Reading a modelled interface between a three-dimensional minibinder and a DUF6285 domain-containing protein

The target is a DUF6285 domain-containing protein from a Chloroflexota bacterium; the label DUF marks a domain of unknown function. The binder is a small helical protein of 93 residues. The structures described here are computed, and so is every verdict on whether a change helps or hurts binding; none of it has been measured.

Target sequence: MAEQHGALDGLDGVELLRIASETLMEQVGPAVPGDRRYELLMANNAIGIASRELEAGEGPGRAALARLEALYGESPTDDDWRGRLSELTARFAADIRSGAFDEGPRRDAALAHVREATLDAVRVGNPRYLQRRGIE

Starting design: MSEAEKLVEKFLKKYEEYEKLKEEWEKKKDDPDKASEEEKKKFRKAIFAKALMKLFDMGEIVKMLKKAEDELGIAQILRAFGPVIEVFLAIMD

Folding the sequences together gives this model.
């Protein structure tokens, strides 16, 4: 069991998903009836999303936390960063609801955080959107 | 109704409210004495939402969601645009 896990450390989910997508589109796709092509393309797109999410890893979350810590003047967090991100995200949402960022010195930083967090999500979920908009 | 479907329904409703507020703001922005203090507060929210929209057009996202034919289509749209949808909802709340 330990040896099998060690041997599998060289395989990653991104490579397996790439192979799955290739197999689906090249081997299964030609046999799919035309009225089922939408489902094929959507399933393959979901594989691409999962692959990009796995590739992104912790990067987007840690960057979001760092931006929120800077926004609120908080010290950097290294342990339980997901818990801290959840806390600051809830605080950020509450401050938006109350209008704390509608005007004032933190407005631009709040908008920048939303922009960067959403860019990270769109890079995973729909990178073509960024290309169509000329953003990337 | 699933949580994703509830989020989409709320988003579509709030987007309609935003469009109405934007129209009202355009009519009254040159004569602020015609807007109540409550309307002025709502107009400031609409202005903040418009700044958000410089990068991410909520109307385009609405069109994507209305064309989505199944749960997988909705999930993929929300995976990409869920964060900005949540912020838009907070602004309009």
């Amino acid at each position: 069991m330990a040896e099998q896990h060690g041997a599998l450390d060289g395989l990653d989910g991104v490579e397996l998903l790439r192979i799955a997508s290739e197999t689906l589109m090249e081997q299964v796709g030609p046999a799919v009836p035309g009225d089922r092509r939408y489902e094929l393309l959507m399933a393959n797109n979901a594989i691409g999303i999962a692959s990009r999410e796995l590739e992104a890893g912790e990067g987007p979350g840690r960057a979001a936390l760092a931006r929120l810590e800077a926004l609120y003047g908080e010290s950097p967090t290294d342990d339980d960063w997901r818990g801290r991100l959840s806390e600051l995200t809830a605080r950020f949402a509450a401050d938006i609801r109350s209008g704390a960022f509608d005007e004032g010195p933190r407005r631009d930083a709040a908008l920048a955080h939303v922009r960067e967090a959403t860019l990270d999500a769109v890079r995973v979920g729909n990178p073509r959107y960024l290309q169509r908009r000329g953003i990337e | 109704m699933s949580e994703a479907e509830k989020l989409v329904e709320k988003f579509l409703k709030k987007y309609e409210e935003y469009e109405k507020l934007k129209e009202e703001w355009e009519k009254k922005k040159d004569d602020p004495d015609k807007a109540s203090e409550e309307e002025k507060k709502k107009f400031r929210k609409a202005i903040f939402a418009k700044a958000l929209m410089k990068l991410f057009d909520m109307g385009e996202i609405v069109k994507m969601l209305k064309k989505a034919e199944d749960e997988l289509g909705i999930a993929q749209i929300l995976r990409a645009f869920g964060p900005v949808i949540e912020v838009f909802l907070a602004i309009m709340d």

The starting design lays two of its helices, and the loop that follows the first of them, against the target. In helix 2, the binder's F48 rests against the target's F101, R107 and L111, with A51 also against L111 and L52 against V114. At the edge of this greasy patch, the binder's R44 forms a salt bridge with the target's E103. In the loop that follows, F56 nestles among the target's T118, L119 and Y129, while the backbones of K54 and L55 hydrogen-bond to R133.

Helix 4 runs along a longer stretch of the target. Near its start, the binder's L72 meets M42, and Q76 hydrogen-bonds to N45 and to the backbone of M42. Further along, R79 pairs with the target's E53, A80 sits against V122 and G125, and F81 covers V122 and Y129. Then come V84 against T118, V87 against V114, and A90 and I91 against I96. At the chain's end, D93 forms a salt bridge with the target's R97. This starting design is the first reference, and each variant below is compared with the reference of its moment.

The first variant carries the substitution F48K in helix 2. F48 is the aromatic residue lying against the target's F101, R107 and L111. The variant comes out behind in the prediction, so the reference stays as it was. K48 turns to the target's D102 and forms a salt bridge there, but the contacts with F101, R107 and L111 are gone, and R44 no longer pairs with E103. The likely reason is that one new charge pair does not repay the loss of a large hydrophobic side chain from a largely hydrophobic patch.

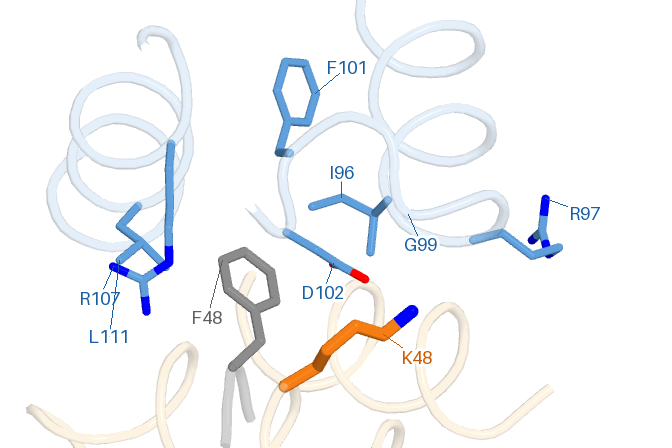
Close-up of F48K, with the old side chain in gray, the new one in orange and the target's residues in blue, among them F101, D102, R107 and L111. In every panel, a dashed line is a polar contact in that particular model; a bond that most other predictions lack is treated as absent in the text.

Next comes V84I, in helix 4. V84 is a medium-sized hydrophobic residue in contact with the target's T118. In the prediction this variant comes out ahead, and V84I is carried forward into a new reference. I84 touches the same target residue, T118, so the list of contacts barely changes. A plausible reading is that the extra carbon of isoleucine adds a little hydrophobic surface where the binder already places a hydrophobic side chain.

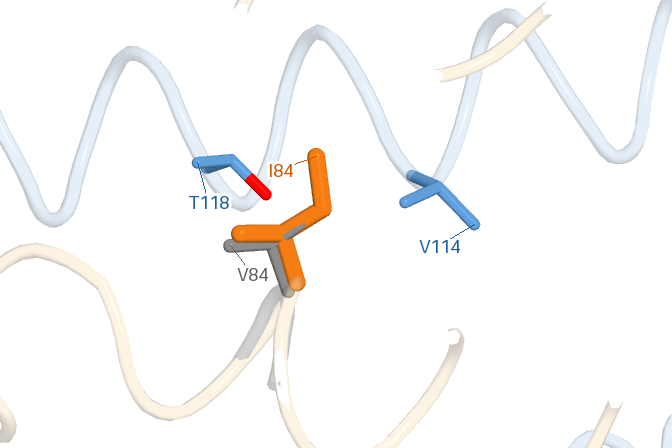
Close-up of V84I, with the target's V114 and T118.

The substitution G73E adds a long, negatively charged side chain near the start of helix 4. G73 has no side chain of its own and only grazes the target's M42. The variant comes out level with the reference in the prediction, and the reference is kept. E73 hydrogen-bonds to the target's Y38 and lies against M42, while A51, over in helix 2, loses its contact with L111. The gain and the loss may roughly offset each other, though the contacts alone cannot settle that.

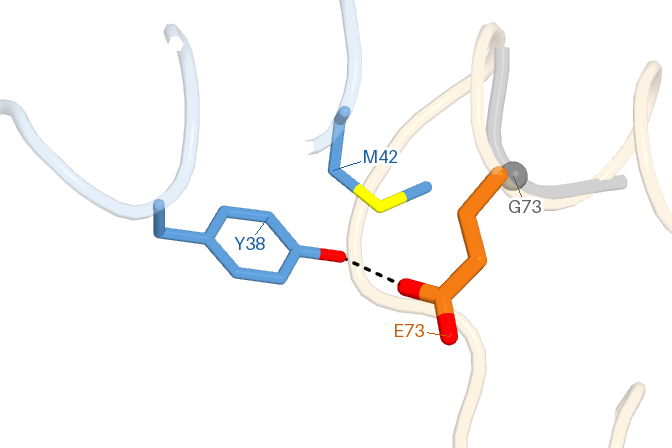
Close-up of G73E, with the target's Y38 and M42.

D70S changes the loop just before helix 4. D70 is an acidic residue that lightly brushes the target's Y38. Here too the prediction finds no real difference, and the reference does not change. S70 makes no lasting contact with the target, while further along helix 4 the backbone of I84 picks up a hydrogen bond to T118 and P83 moves against the same residue. Since D70 touched so little, its loss probably costs little.

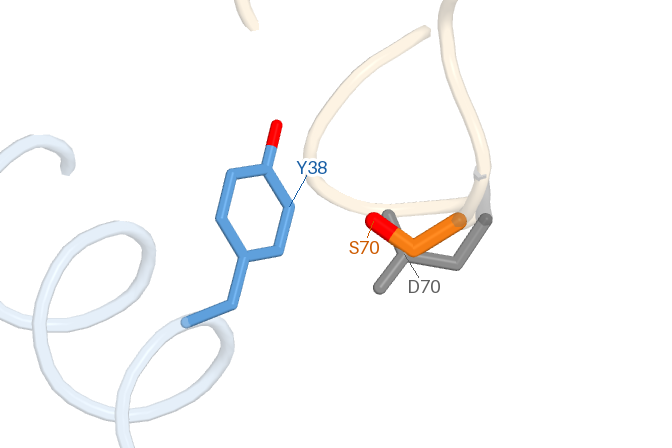
Close-up of D70S, with the target's Y38.

Two substitutions arrive together in the next variant, D70Y and Q76L. D70 grazes the target's Y38. Q76, in helix 4, does more: its side chain hydrogen-bonds to N45 and to the backbone of M42, and it also lies against N45 and I49. The pair comes out behind in the prediction and is not kept. Y70 reaches the target's E39, with a hydrogen bond, and M42. L76 keeps hydrophobic contact with M42, A46 and I49, but it cannot form the hydrogen bonds that glutamine made. That loss is a reasonable suspect, yet the two changes were made together, so neither can be blamed with certainty.

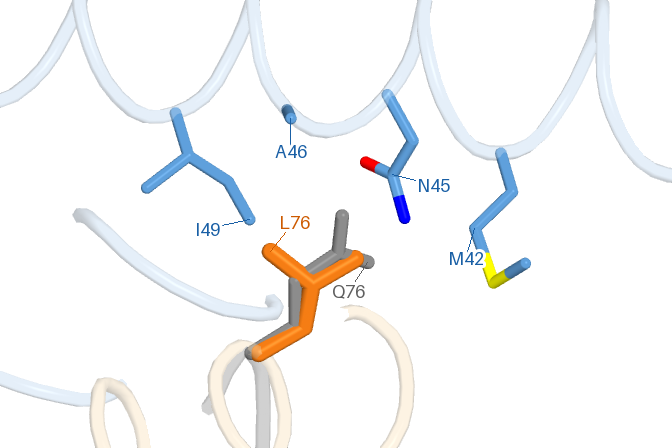
Close-up of Q76L, with the target's M42, N45, A46 and I49.

Another pair follows, E60Y and R79D. E60, in helix 3, sits at the margin of the target's Y129 and R133. R79, in helix 4, forms a salt bridge with the target's E53 and lies along V124. The variant comes out far behind in the prediction, and the reference stands. The model does not settle on a trustworthy placement for this binder, so there are no new contacts to interpret. R79D does swap a positive charge for a negative one opposite the acidic E53, which would be expected to repel, but the share owed to E60Y remains unknown.

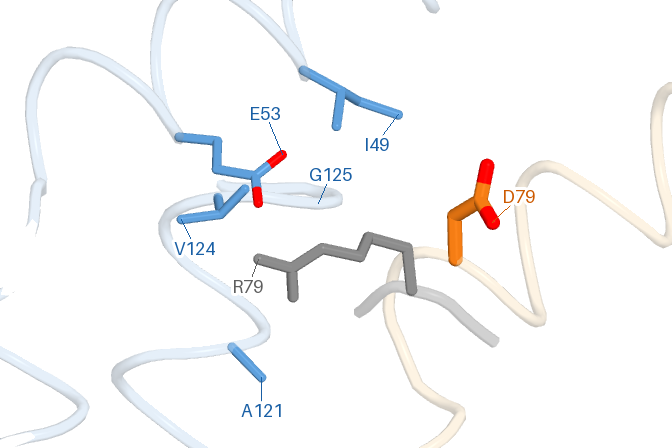
Close-up of R79D, with the target's I49, E53, A121, V124 and G125.

The next variant combines E69Q and A80L. E69, in the loop before helix 4, lies against the target's Y38. A80, in helix 4, is a small residue set against V122 and G125. Together they leave the variant far behind in the prediction, and neither is carried forward. Q69 stays on Y38 and adds a hydrogen bond from its backbone. L80 keeps G125 and reaches N126, but loses V122; nearby, R79 no longer lies along V124 and M64 leaves Y129. The larger side chain at 80 may be crowding its surroundings, though this pair cannot separate that from the effect of E69Q.

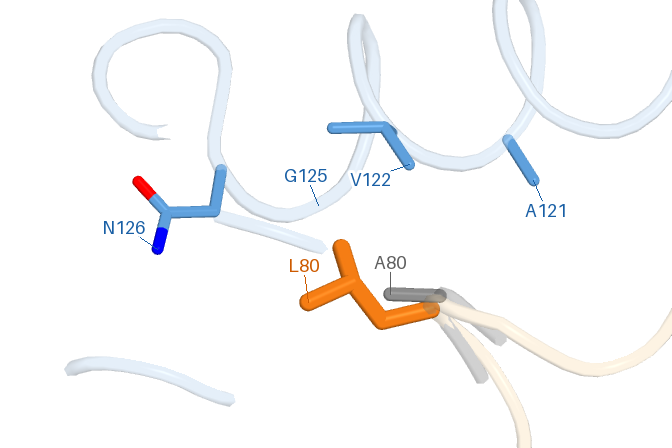
Close-up of A80L, with the target's A121, V122, G125 and N126.

A80V changes that helix 4 position alone. In the reference, A80 is still the small residue against the target's V122 and G125. On its own, the substitution puts the variant far behind in the prediction, so alanine stays. V80 holds on to V122 and G125 and adds N126, yet R79 loses V124, P83 loses A121 and F48 loses I96. Valine is only modestly larger than alanine and just as uncharged, so size is the likely problem: there seems to be little spare room here.

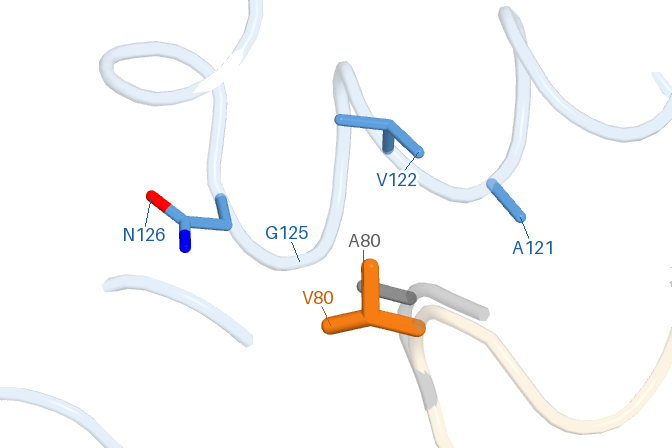
Close-up of A80V, with the target's A121, V122, G125 and N126.

I91V trims a hydrophobic residue near the end of helix 4. I91 rests against the target's I96. The variant comes out about even with the reference in the prediction, and isoleucine is retained. V91 keeps the contact with I96. Both side chains are hydrophobic and similar in shape, which probably explains why the exchange matters so little.

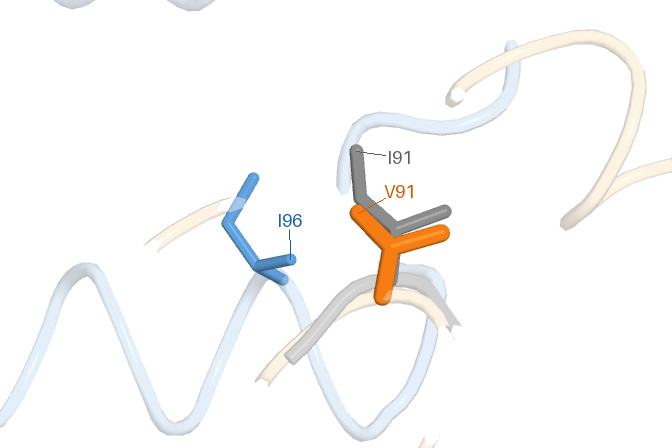
Close-up of I91V, with the target's I96.

With A80E, position 80 receives a long, charged side chain. The residue replaced is again the alanine against the target's V122 and G125. This variant comes out behind in the prediction, and the reference is unchanged. E80 hydrogen-bonds to the target's N126 and still touches G125, but gives up V122; R79 again loses V124, and M64 loses Y129. As with valine, the added bulk is the likeliest cause, and a new hydrogen bond does not make up for it.

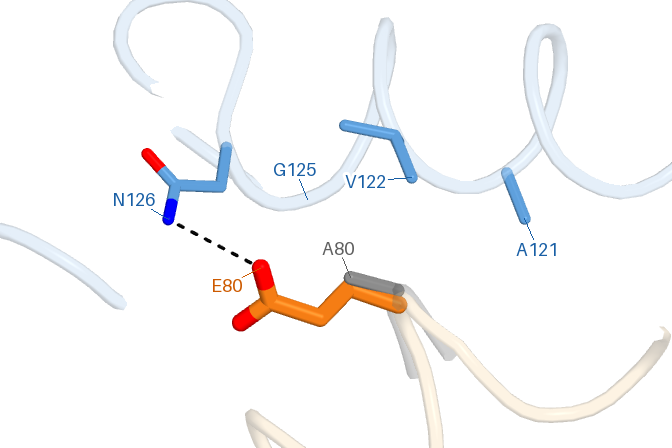
Close-up of A80E, with the target's A121, V122, G125 and N126.

I84E returns to the position where the reference now carries isoleucine. I84 lies against the target's T118. Far behind is where this variant comes out in the prediction, and I84 remains. E84 still touches T118, and its backbone hydrogen-bonds to that residue, while farther away F48 loses D102 and D93 loses R97. Contact is therefore not what is missing at this position. More likely, a negative charge is a poor replacement for a hydrophobic side chain here.

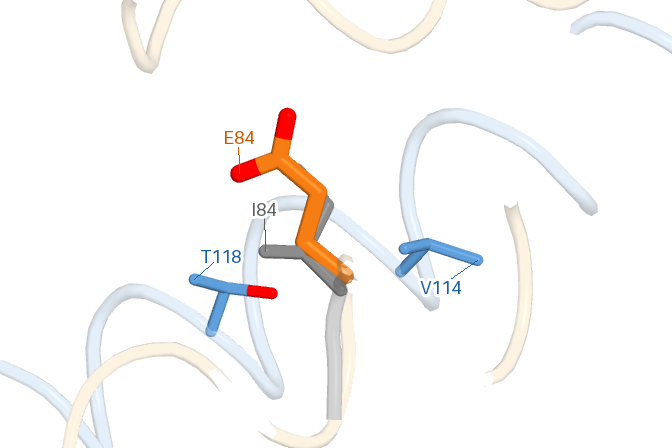
Close-up of I84E, with the target's V114 and T118.

F81M exchanges an aromatic residue of helix 4 for a flexible, unbranched one. F81 covers the target's V122 and Y129. The variant comes out far behind in the prediction, and phenylalanine is kept. M81 touches the same two residues, but the backbone of D57 loses its hydrogen bond to Y129, and A51 loses L111. Methionine is hydrophobic too, so the missing aromatic ring is the likelier cause, although the contacts do not fully account for so large a drop.

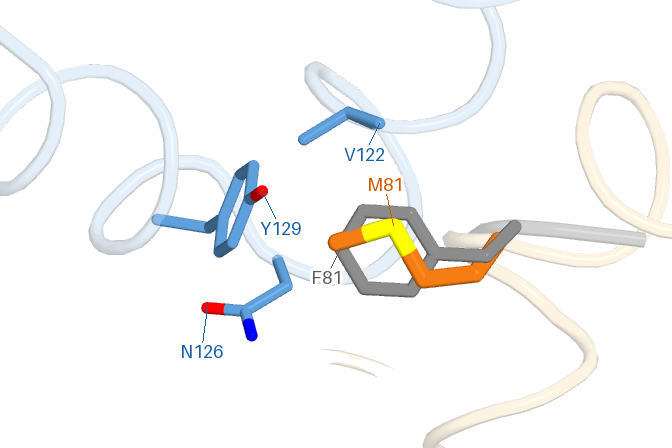
Close-up of F81M, with the target's V122, N126 and Y129.

R44F places an aromatic side chain at the edge of the helix 2 patch. R44 forms a salt bridge with the target's E103 and lies against it. In the prediction the variant comes out behind, and arginine holds its place. F44 lies against D102 and E103, while F48 loses I96 and A51 loses L111. Phenylalanine carries no charge to pair with these two acidic residues, which is probably why it serves less well.

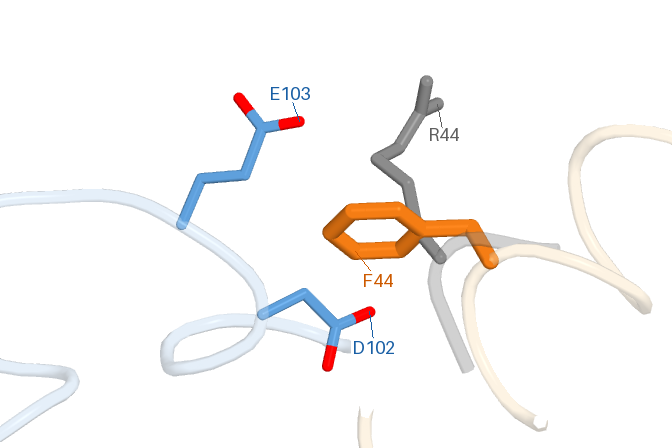
Close-up of R44F, with the target's D102 and E103.

P32V alters a loop between the binder's first two helices. P32 has no lasting contact with the target. The variant comes out neither ahead nor behind in the prediction, and proline stays. V32 makes no lasting contact either, which fits a position away from the interface.

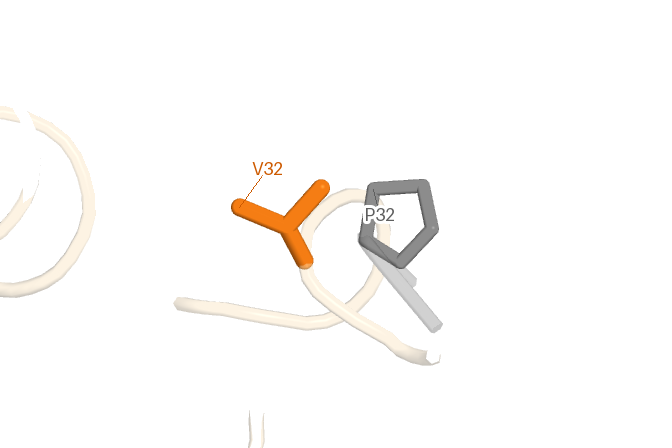
Close-up of P32V, where no target residue is close enough to be drawn.

The next variant joins D57L and E60W. D57, in the loop after helix 2, hydrogen-bonds through its backbone to the target's Y129. E60, in helix 3, lies at the margin of Y129 and R133. The two together come out far behind in the prediction, and both acidic residues are kept. Again the modelled binder has no reliable placement, so contacts cannot explain the result. Both changes remove a negative charge close to the positively charged R132 and R133, which may contribute, but the pair does not show which one matters more.

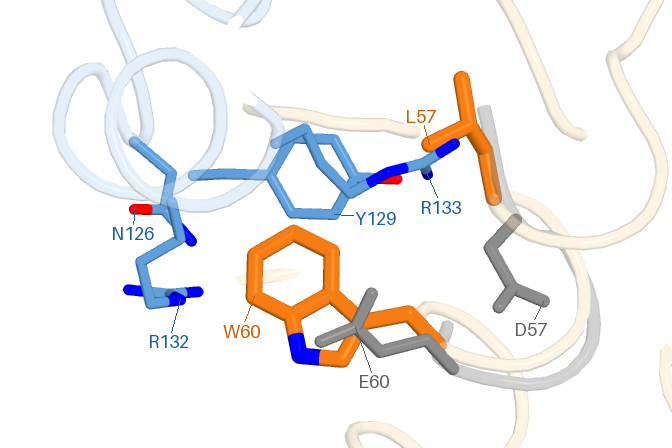
Close-up of E60W and D57L, laid onto the earlier design's pose, with the target's N126, Y129, R132 and R133.

L72F enlarges a hydrophobic residue near the start of helix 4. L72 sits against the target's M42. The prediction puts the variant on a par with the reference, and leucine is retained. F72 keeps M42 and also reaches A46, and Q76 now lies against M42 as well. Either hydrophobic side chain seems to suit this spot, and the wider contact brings no clear predicted gain.

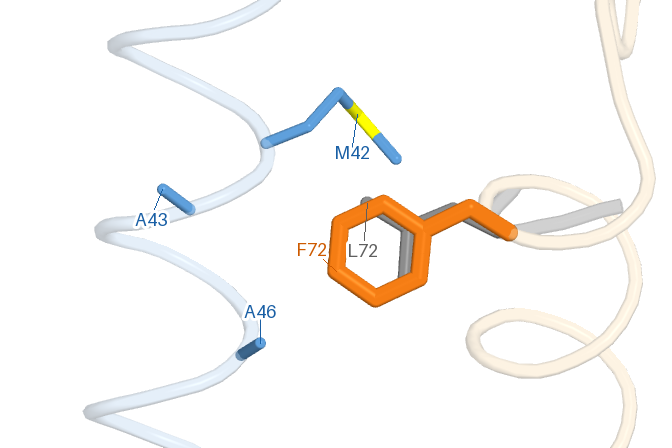
Close-up of L72F, with the target's M42, A43 and A46.

A51F and D93E are made together. A51, in helix 2, is a small residue against the target's L111. D93, at the end of the chain, forms a salt bridge with R97. The variant comes out behind in the prediction, and neither substitution is adopted. F51 only skims R107 and L111 despite its size, and E93 keeps its charge but no longer holds the salt bridge with R97. F48 also loses I96, and A80 loses V122. Bulk at 51 and the lost charge pair at 93 are both plausible causes, and this variant cannot tell them apart.

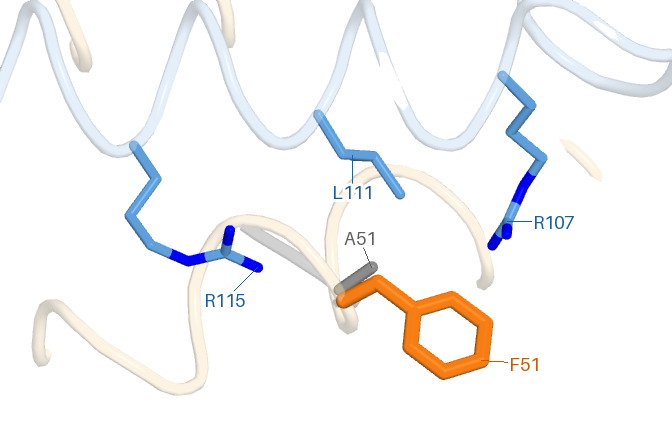
Close-up of A51F, with the target's R107, L111 and R115.

A46V and I47Q also come as a pair, in helix 2. A46 has no lasting contact with the target, and I47 only brushes R107. This variant comes out ahead in the prediction, so both substitutions are carried forward alongside V84I. V46 still makes no lasting contact, and Q47 touches R107 as lightly as before. Elsewhere, D57 gains a salt bridge with the target's R133, while L55 loses R115. The direct contacts of the two changed residues do not explain the gain, and nothing here separates one substitution from the other.

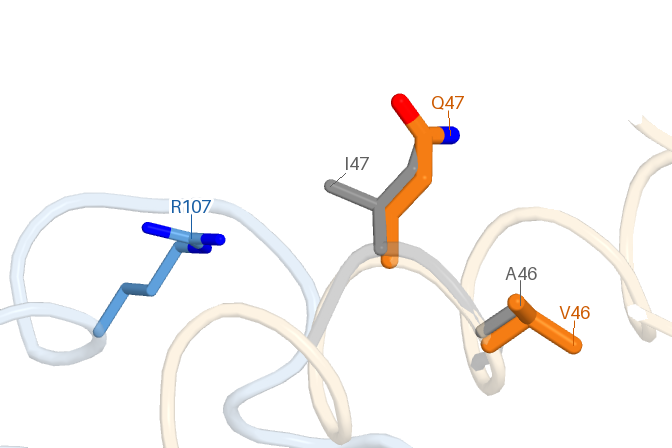
Close-up of I47Q and A46V, with the target's R107.

That variant is the overall best. It differs from the starting design by A46V, I47Q and V84I, and comes out ahead of it in the prediction.

Final design: MSEAEKLVEKFLKKYEEYEKLKEEWEKKKDDPDKASEEEKKKFRKVQFAKALMKLFDMGEIVKMLKKAEDELGIAQILRAFGPIIEVFLAIMD

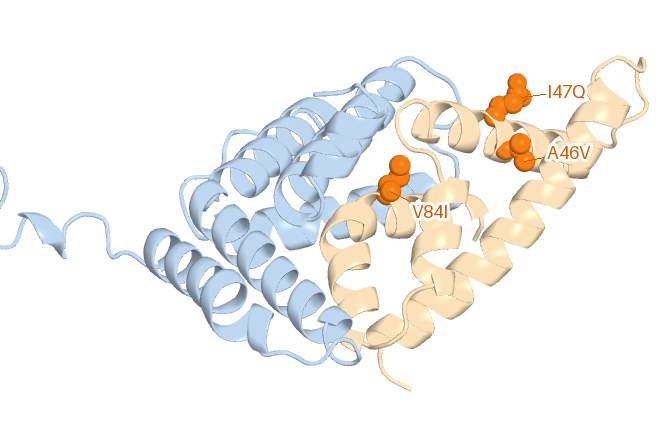
The whole final complex, with the target in pale blue, the binder in pale orange and the side chains that differ from the start shown as orange spheres.

What this target seems to want, as far as the predictions go, is a hydrophobic surface with small residues at its tight points and matched charges around its rim. In the binder's helix 2, position 48 favors a large hydrophobic side chain against the target's F101, R107 and L111; lysine does worse there even with a salt bridge to D102. Position 44 favors a positive charge facing E103. Position 51 may need to stay small, but its only test was shared with D93E.

In helix 4, position 80 gives the clearest lesson. Valine and glutamate each lose ground there on their own, and leucine does so in company, so the predictions favor alanine against V122 and G125. Position 81 favors phenylalanine over methionine beside V122 and Y129. Position 84 favors a hydrophobic side chain by T118, with isoleucine ahead of valine and glutamate far behind. Positions 72 and 91 also sit on hydrophobic ground, by M42 and I96, and accept a change of size as long as the side chain stays hydrophobic.

Some polar positions look worth keeping, with more doubt because they were changed only in pairs. Q76 hydrogen-bonds to N45 and the backbone of M42, R79 pairs with E53, and D93 lies by R97. D57 and E60 form salt bridges with R133 and R132 in the final model. Positions 32, 70 and 73 tolerate the single substitutions tried there, so they offer little to gain or lose on this evidence.

The predictions advise against adding bulk at position 80, placing charge where the binder needs a hydrophobic side chain, and removing a charge that faces its opposite on the target. They also caution against judging by contacts alone: E84 and M81 keep touching the same target residues as the side chains they replace, and both fall far behind.